# Reshaping a minibinder for a DNA ligase BRCT domain

The starting design is a 90-residue minibinder that rests its second helix and the acidic loop after it against the BRCT domain of DNA ligase from Leptospira borgpetersenii serovar Hardjo-bovis.

Target sequence: SDQQPFAGQSWCVTGSFENFQPRDKAMDLVVYYGGRKVSAVSSKTTHLLAGPGAGSKLEKANELGIVVYNEKQFLDLLKSLKINFKNTI

Starting sequence: QSISFEEYKKRIYRKYTKKAKKLAKSIKNPDVIKLLFSLAIAVLEVDPPDELIVDDDEIRGLTKKEKRVVRRFLRRAKRRLRRFLRRNRQ

Predicted starting complex, target first:
């Protein structure tokens, strides 16, 4: 069966990443697996992927209680979901 | 006669999308153009307007002139949204 592990989730991305250059590649994975990419941290945002250099969006996410992932946590999540993104390029 | 804030955001989105398309004809840096379109889309997502923000890493590599374009775009969009809410919430 097709997996949609990000169904119902709306992700925003900010900061820099070692494994996602450009950083939107991380959001492409979220969208491919059933999620939505959003451009703002708002009440409509469920998750923030935040790398080094994150600023006001990270502060806003913490204020709103939005789930925050750093890059290692996101990679661990992908591994737990058995998503091998390096072979899907 | 009065429209909802959600409908007003759609008007601002369309206005700023057209502005970004016009700027795309003269600005050669695609990062600036991508950012302007992203900000126009973000207008649809925010409530209150203070959620409309740009992080430092998004503008760090831009020239002073390019940063001015992005900041003006953001400031003006945010101001329009705030003004609408003041007029229509009493």
């Amino acid at each position: 069966s097709d997996q949609q592990p990000f169904a119902g989730q709306s992700w925003c991305v900010t900061g820099s990443f070692e494994n996602f250059q450009p950083r939107d590649k991380a959001m492409d994975l979220v969208v491919y697996y059933g999620g939505r990419k959003v451009s703002a941290v708002s009440s409509k945002t469920t998750h923030l992927l935040a790398g080094p250099g994150a600023g006001s969006k990270l502060e806003k996410a913490n204020e709103l209680g939005i789930v925050v992932y750093n890059e290692k946590q996101f990679l661990d999540l992908l591994k737990s979901l058995k998503i091998n993104f390096k072979n899907t390029i | 006669q009065s429209i909802s804030f959600e409908e007003y955001k759609k008007r601002i989105y369309r206005k700023y999308t057209k502005k970004a398309k016009k700027l795309a004809k003269s600005i050669k840096n695609p990062d600036v153009i991508k950012l302007l379109f992203s900000l126009a889309i973000a207008v649809l997502e925010v409530d209150p307007p203070d959620e409309l923000i740009v992080d430092d890493d998004e503008i760090r590599g831009l020239t002073k002139k390019e940063k001015r374009v992005v900041r003006r775009f953001l400031r003006r969009a945010k101001r329009r949204l705030r003004r609408f809410l003041r007029r229509n919430r009493q």

On the binder's helix 2, A42 touches target S39, while E45 lies against target V38 and S39 and hydrogen-bonds to the backbone of target S39 and A40. In the binder's loop, E51 and I53 cover target S42, S56, K57 and K60. D55 hydrogen-bonds to target T14 and the backbone of target S56 and K57. D57 and E58 pair with target R23, and E58 also reaches target K57.

All structures and shifts in binding here are computed predictions, untested by experiment. Each variant is compared with the parent sequence, the best design so far. Residues belong to the binder unless marked as the target's.

## Variant 1: E45→P/D50→H

Problem: What happens with proline in helix 2 and histidine in the loop?

Solution: The variant is inferior by the score and has no reliable pose. E45 hydrogen-bonds to the target backbone, whereas D50 only grazes target K60. Proline cannot supply those side-chain bonds and may distort the helix, though neither change is tested alone.

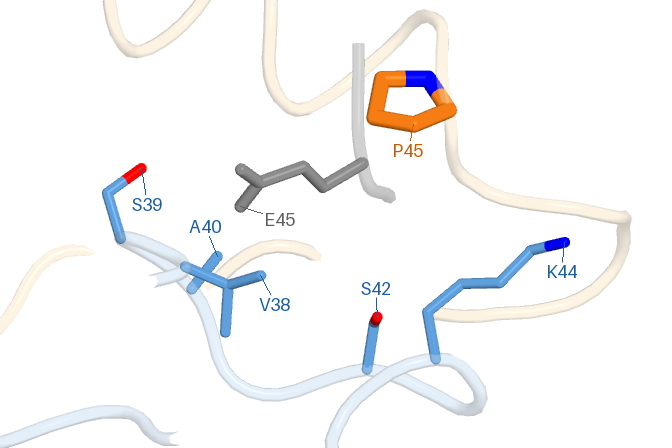
E45→P, with the old side chain in gray, the new in orange, and target V38, S39, A40, S42 and K44 in blue. These views use one predicted model apiece and draw its polar contacts as dashes; the text follows the consensus of the predictions, so the two can differ.

## Variant 2: D31→Y

Problem: Does tyrosine suit position 31 in helix 2?

Solution: By the score, it is inferior here. D31 has no lasting target contact, yet the variant cannot be placed with confidence. The contacts do not explain why.

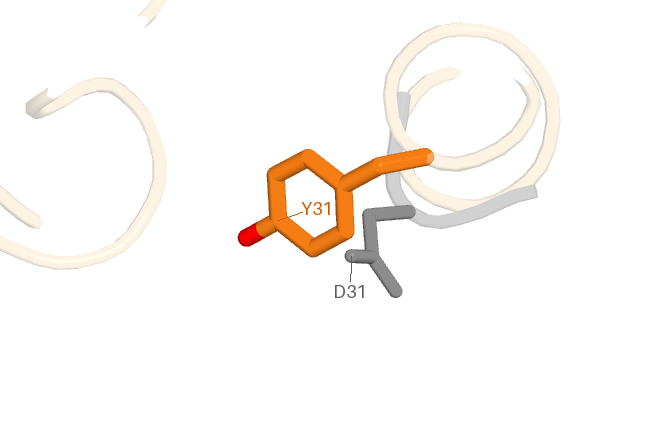
D31→Y, with no target residue near enough to draw.

## Variant 3: K9→I

Problem: How does replacing a helix 1 lysine with isoleucine fare?

Solution: The result is inferior by the score. K9 sits near the like charge of target K44, but removing it leaves the pose uncertain. Any relief from repulsion is apparently outweighed by something the contacts do not show.

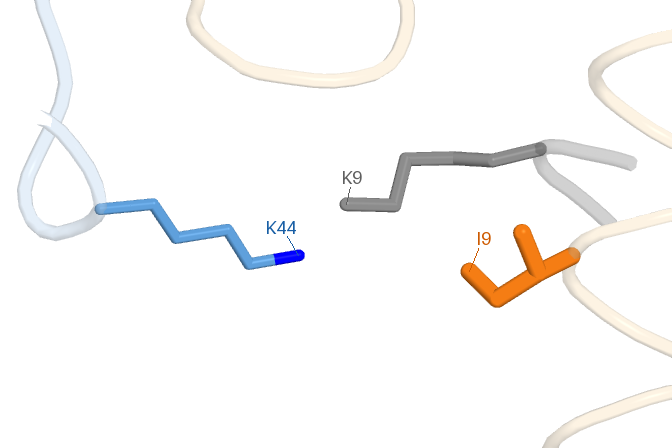
K9→I near target K44, with the variant laid onto the parent's pose.

## Variant 4: L44→D/E45→F

Problem: What if helix 2 carries an acid at 44 and an aromatic ring at 45?

Solution: This pair is inferior by the score, and no dependable pose emerges. L44 only brushes target K44, while E45 bonds to the backbone of target S39 and A40. Phenylalanine cannot accept those bonds, a plausible cost, although D44 may contribute.

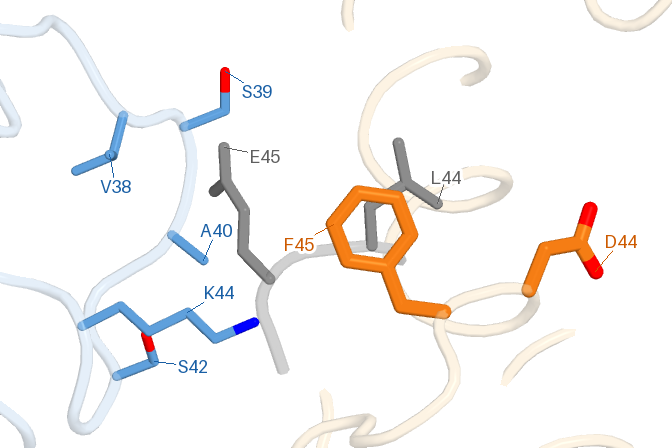
L44→D/E45→F laid onto the parent's pose, beside target V38, S39, A40, S42 and K44.

## Variant 5: A42→M

Problem: What does a longer nonpolar side chain do at 42 in helix 2?

Solution: Methionine is superior by the score and enters the parent sequence. Alanine touches only target S39, while methionine also reaches target A40. E45 gains contact with target A40 and I53 with target K60, suggesting a snugger fit.

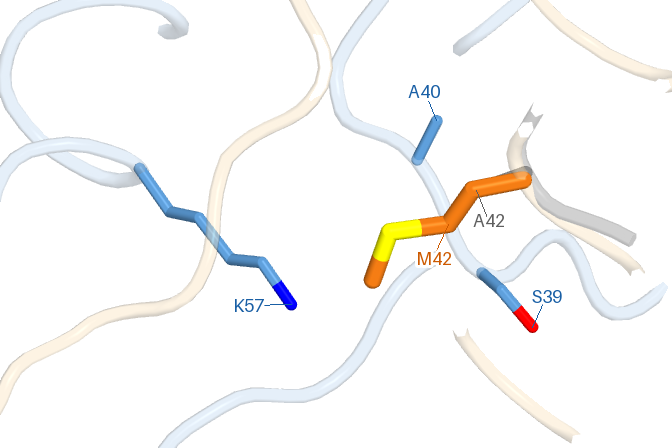
A42→M with target S39, A40 and K57.

## Variant 6: D50→G/I53→V

Problem: How does the loop respond to two smaller residues?

Solution: The variant is far inferior by the score, with no trustworthy placement. D50 has no steady partner, but I53 lies against target S56, K57 and K60. Valine may cover that patch less well, and glycine may loosen the loop.

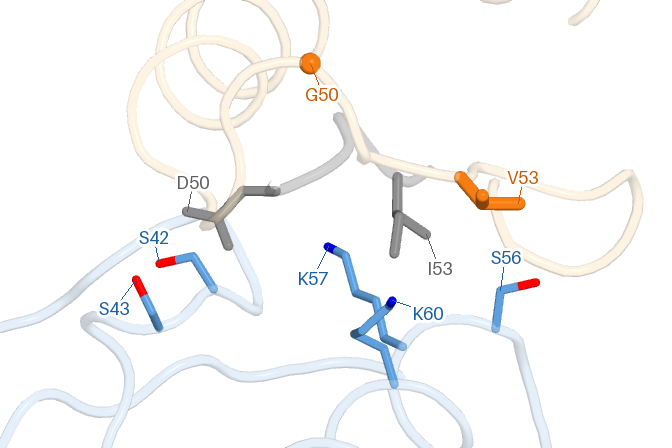
D50→G/I53→V laid onto the parent's pose, near target S56, K57 and K60.

## Variant 7: D57→S

Problem: What follows from exchanging the loop's D57 for serine?

Solution: The score rates serine superior, and it is kept. S57 preserves the hydrogen bond to the backbone of target G15, nestles against target G15 and G53, and bonds through its own backbone to target R23. S38 also gains a bond to target S39. A small polar residue seems to fit this glycine-lined surface in this parent.

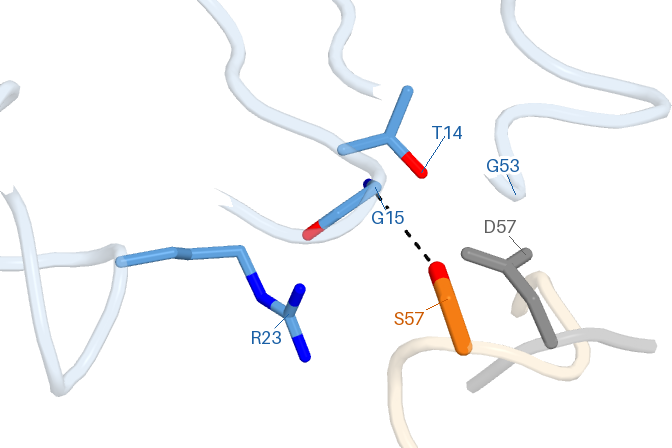
D57→S with target T14, G15, R23 and G53.

## Variant 8: E58→D

Problem: Does shortening the loop's acid at 58 matter?

Solution: Aspartate is superior by the score and is carried forward. In this parent E58 forms a salt bridge only with target K57, whereas D58 also engages target R23. The shorter chain may centre the charge better. Elsewhere, L44 and D47 gain hydrogen bonds to target K44 and S43, while K34 and S38 lose their links to target D24 and S39.

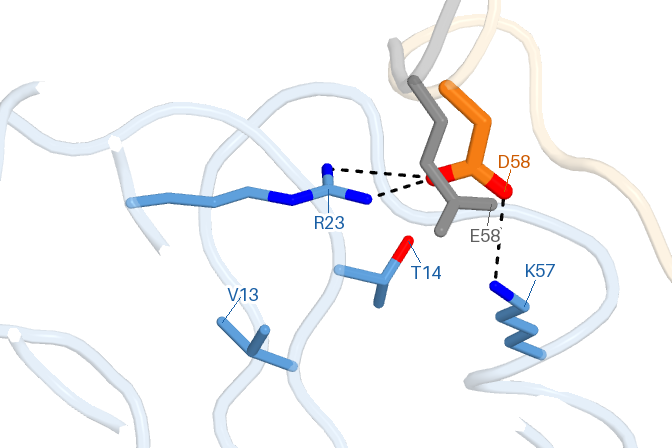
E58→D with target V13, T14, R23 and K57.

## Variant 9: K19→R/D31→Y

Problem: How do arginine in helix 1 and tyrosine in helix 2 fare together?

Solution: They are far inferior by the score. Neither residue at 19 holds the target, and Y31 merely skims target D24. The binder shifts, losing L44's backbone bond to target K44, while E45 leaves target V38 and pairs with target R36. That rearrangement may account for the drop.

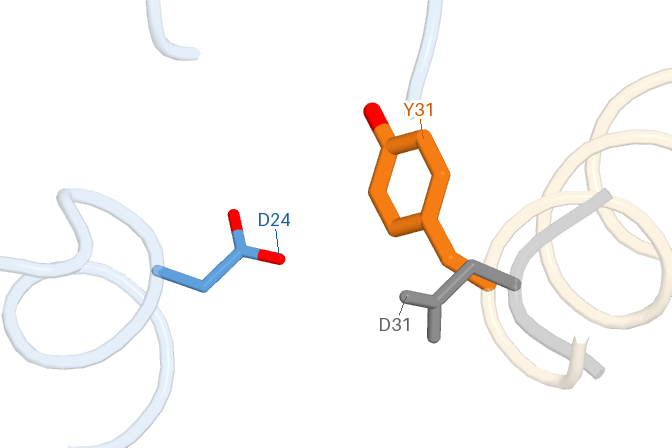
D31→Y near target D24, with the parent laid onto the new pose.

## Variant 10: P48→S/S57→D

Problem: What if the loop trades a proline for serine and regains aspartate at 57?

Solution: The combination is superior by the score and becomes the parent sequence. Position 48 has no steady contact either way. D57 still touches target G15 but lacks serine's hydrogen bonds. Nearby, D47 gains a bond to the backbone of target S43, and E45 replaces L44 in bonding to target K44. Removing proline may let the loop settle differently, but this pair does not isolate that effect.

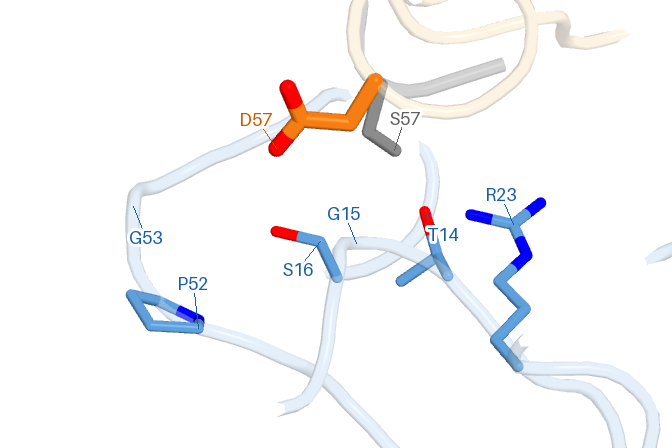
S57→D with target T14, G15, R23 and G53.

## Variant 11: M42→Y

Problem: How does an aromatic side chain do at 42 in helix 2?

Solution: Tyrosine is far inferior by the score. It keeps contact with target S39 and hydrogen-bonds to target K57, but loses methionine's contact with target A40. The rigid ring probably fits poorly, despite the added bond.

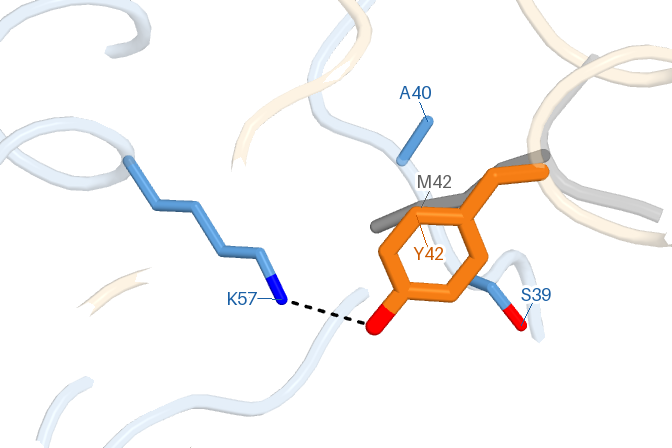
M42→Y with target S39, A40 and K57.

## Variant 12: D31→Y

Problem: What does tyrosine at 31 do in the present parent?

Solution: The two are about level by the score, so the parent stays. Y31 just brushes target R23, where aspartate has no steady contact. So light a touch seems to add little.

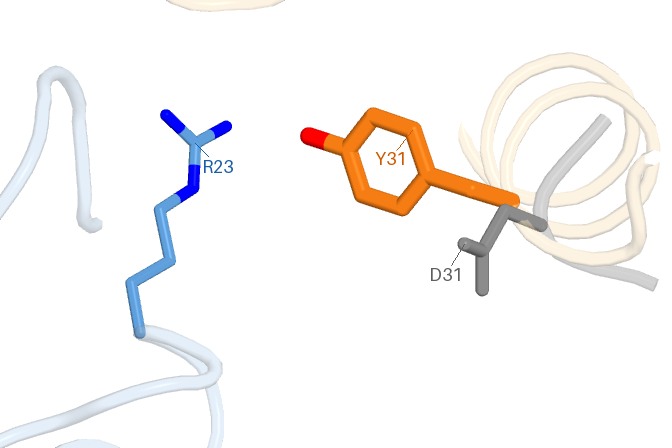
D31→Y beside target R23.

## Variant 13: D50→A/E51→I

Problem: What happens when two loop acids become nonpolar?

Solution: The score marks this variant far inferior, and its pose is unresolved. In the parent, D50 now forms a salt bridge with target K60, and E51 rests on target S42 and K60. Lost charge pairing or isoleucine's branched shape could be responsible.

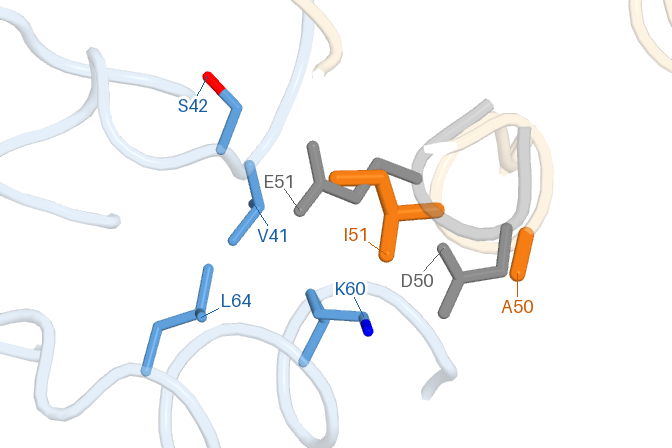
D50→A/E51→I laid onto the parent's pose, near target V41, S42, K60 and L64.

## Variant 14: M42→A/D57→S

Problem: How does alanine at 42 combine with serine at 57?

Solution: This variant is superior by the score, and both changes are kept. A42 retains target S39 but gives up target A40. S57 adds hydrogen bonds to target R23 and the backbone of target G15. These may outweigh the lost packing, though neither change can claim the gain alone.

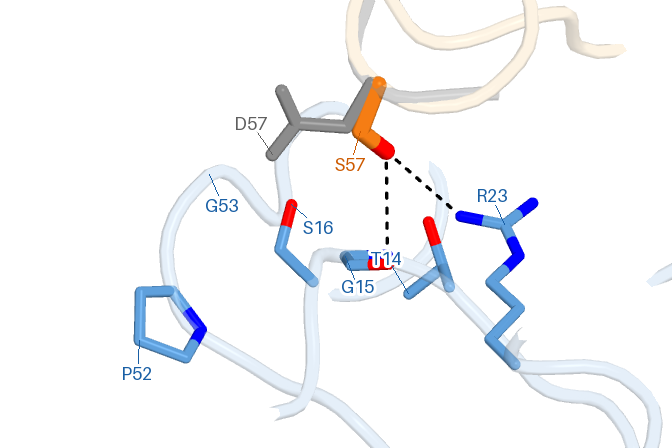
D57→S with target T14, G15, S16 and R23.

## Variant 15: S38→D

Problem: What does a negative charge do at 38 in helix 2?

Solution: The score is essentially unchanged, and the parent stands. Serine only grazes target S39. Aspartate pairs with target K37 but also approaches the negative target D24, and hydrogen bonds from D55 and S57 to target T14 and R23 disappear. Gains and losses plausibly cancel.

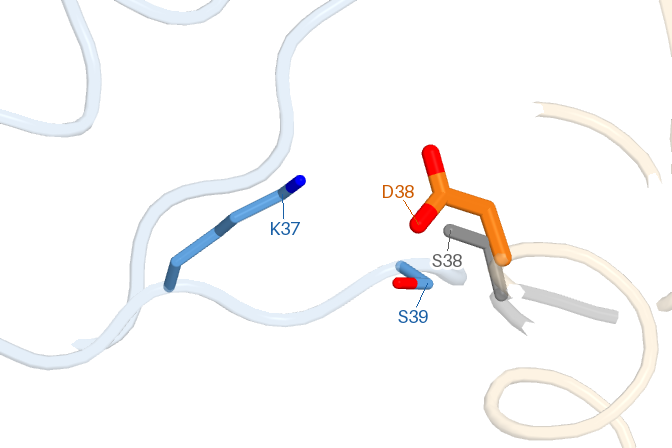
S38→D with target K37 and S39.

## Variant 16: S57→D/D58→E

Problem: What if both loop positions return to their starting residues?

Solution: The variant is roughly equal by the score and is not adopted. D57 loses serine's hydrogen bonds, and E58 pairs with target K57 but not target R23, so the contacts do not explain the tie. This sequence differs from the start only by P48→S, hinting that S48 matters more than the exact choices at 57 and 58.

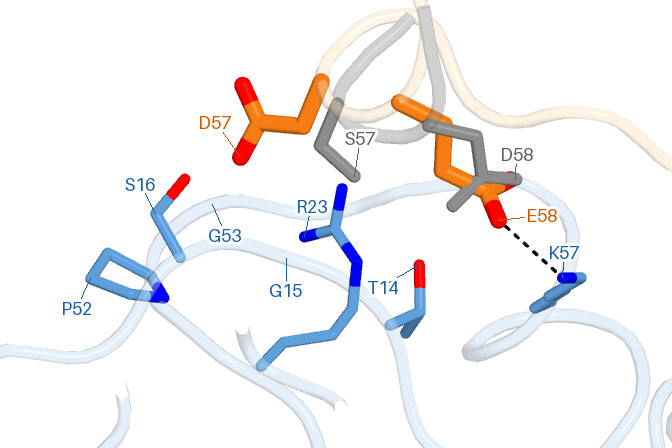
S57→D/D58→E with target T14, G15, R23 and K57.

## Variant 17: E45→A

Problem: What comes of alanine at 45 in helix 2?

Solution: It proves inferior by the score. A45 keeps its backbone bond to target S42, but the packing against target V38 and S39 and the bonds to the backbone of target S39 and A40 vanish. This single change points to the glutamate side chain itself as valuable.

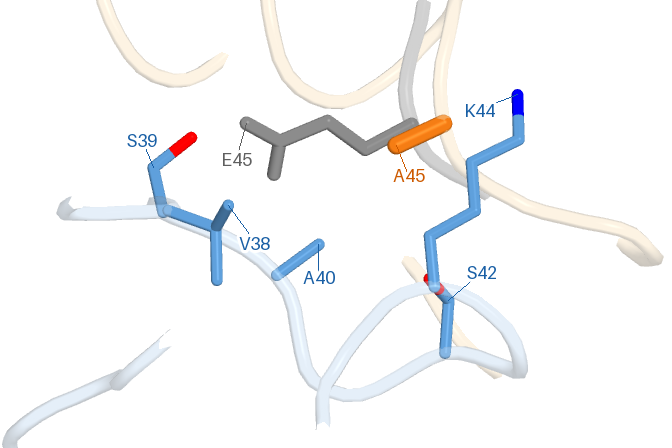
E45→A with target V38, S39, A40, S42 and K44.

## Variant 18: D31→Y/S38→D/D47→E/E51→L

Problem: How do two changes in helix 2 combine with two in the loop?

Solution: Together they are superior by the score, and all are carried forward. Y31 now lies against target R23 and hydrogen-bonds to it. D38 again pairs with target K37 close to target D24. E47 keeps aspartate's bonds to target S43 and adds packing, while L51 covers target S42 and K60 as glutamate does. I41 gains contact with target S39, though D55 loses its bond to target T14.

Neither Y31 nor D38 helps alone in earlier variants, so the benefit may come from the loop changes or from the combination.

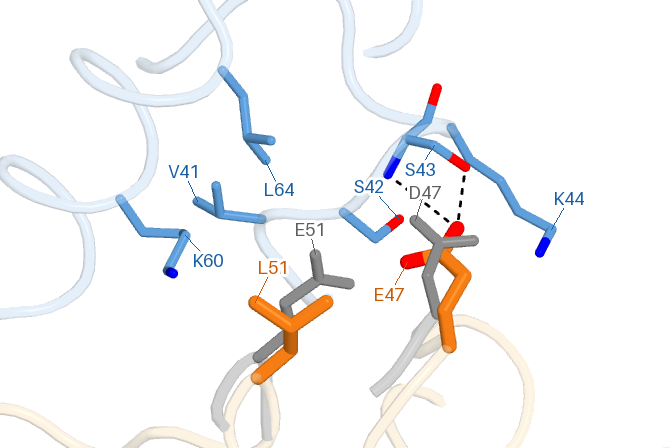
D47→E/E51→L with target S42, S43, K44 and K60.

## Variant 19: K22→R

Problem: Does exchanging lysine for arginine at 22 in helix 1 matter?

Solution: The two are comparable by the score, and lysine stays. Neither keeps a contact with the target, and the charge is conserved, which fits the lack of effect.

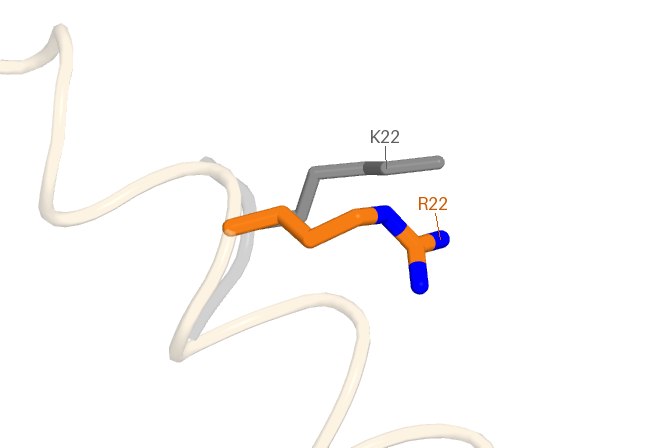
K22→R, with no target residue close enough to show.

## The final design

Variant 18 is the best overall, far superior to the start by the score, with a confidently predicted interface. It carries D31→Y/S38→D/D47→E/P48→S/E51→L/D57→S/E58→D.

Final sequence: QSISFEEYKKRIYRKYTKKAKKLAKSIKNPYVIKLLFDLAIAVLEVESPDLLIVDDSDIRGLTKKEKRVVRRFLRRAKRRLRRFLRRNRQ

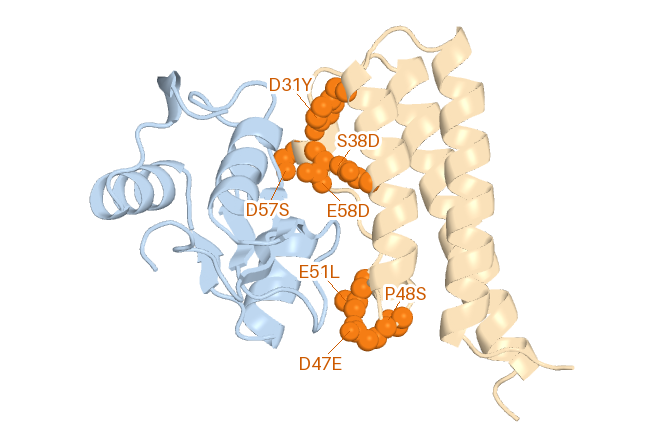
The final complex, with the target in pale blue, the binder in pale orange and side chains that differ from the start as orange spheres.

## What this target wants from a binder

On helix 2, the predictions favor glutamate at 45, bonding to the backbone of target S39 and A40. Every variant that replaces it is inferior. Beside it, I41 and a small or flexible nonpolar residue at 42 cover target S39. Y31 and D38 reach target R23 and K37, but appear in a superior design only alongside other changes.

In the loop, the predictions favor an acid at 47 bonding to target S43, and packing from leucine or glutamate at 51 and isoleucine at 53 around target K57 and K60. D55, never varied, holds the backbone of target S56 and K57. An acid at 58 meets the target's positive charges, and the final D58 joins target R23, K57, T14 and G15. Serine appears useful at 48, while 57 accepts serine or aspartate.

The predictions argue against tyrosine at 42, isoleucine at 9, and removing D50 while altering 51 or 53. They also favor judging each change in its current parent, since the same side chain can fare differently as the rest of the binder changes.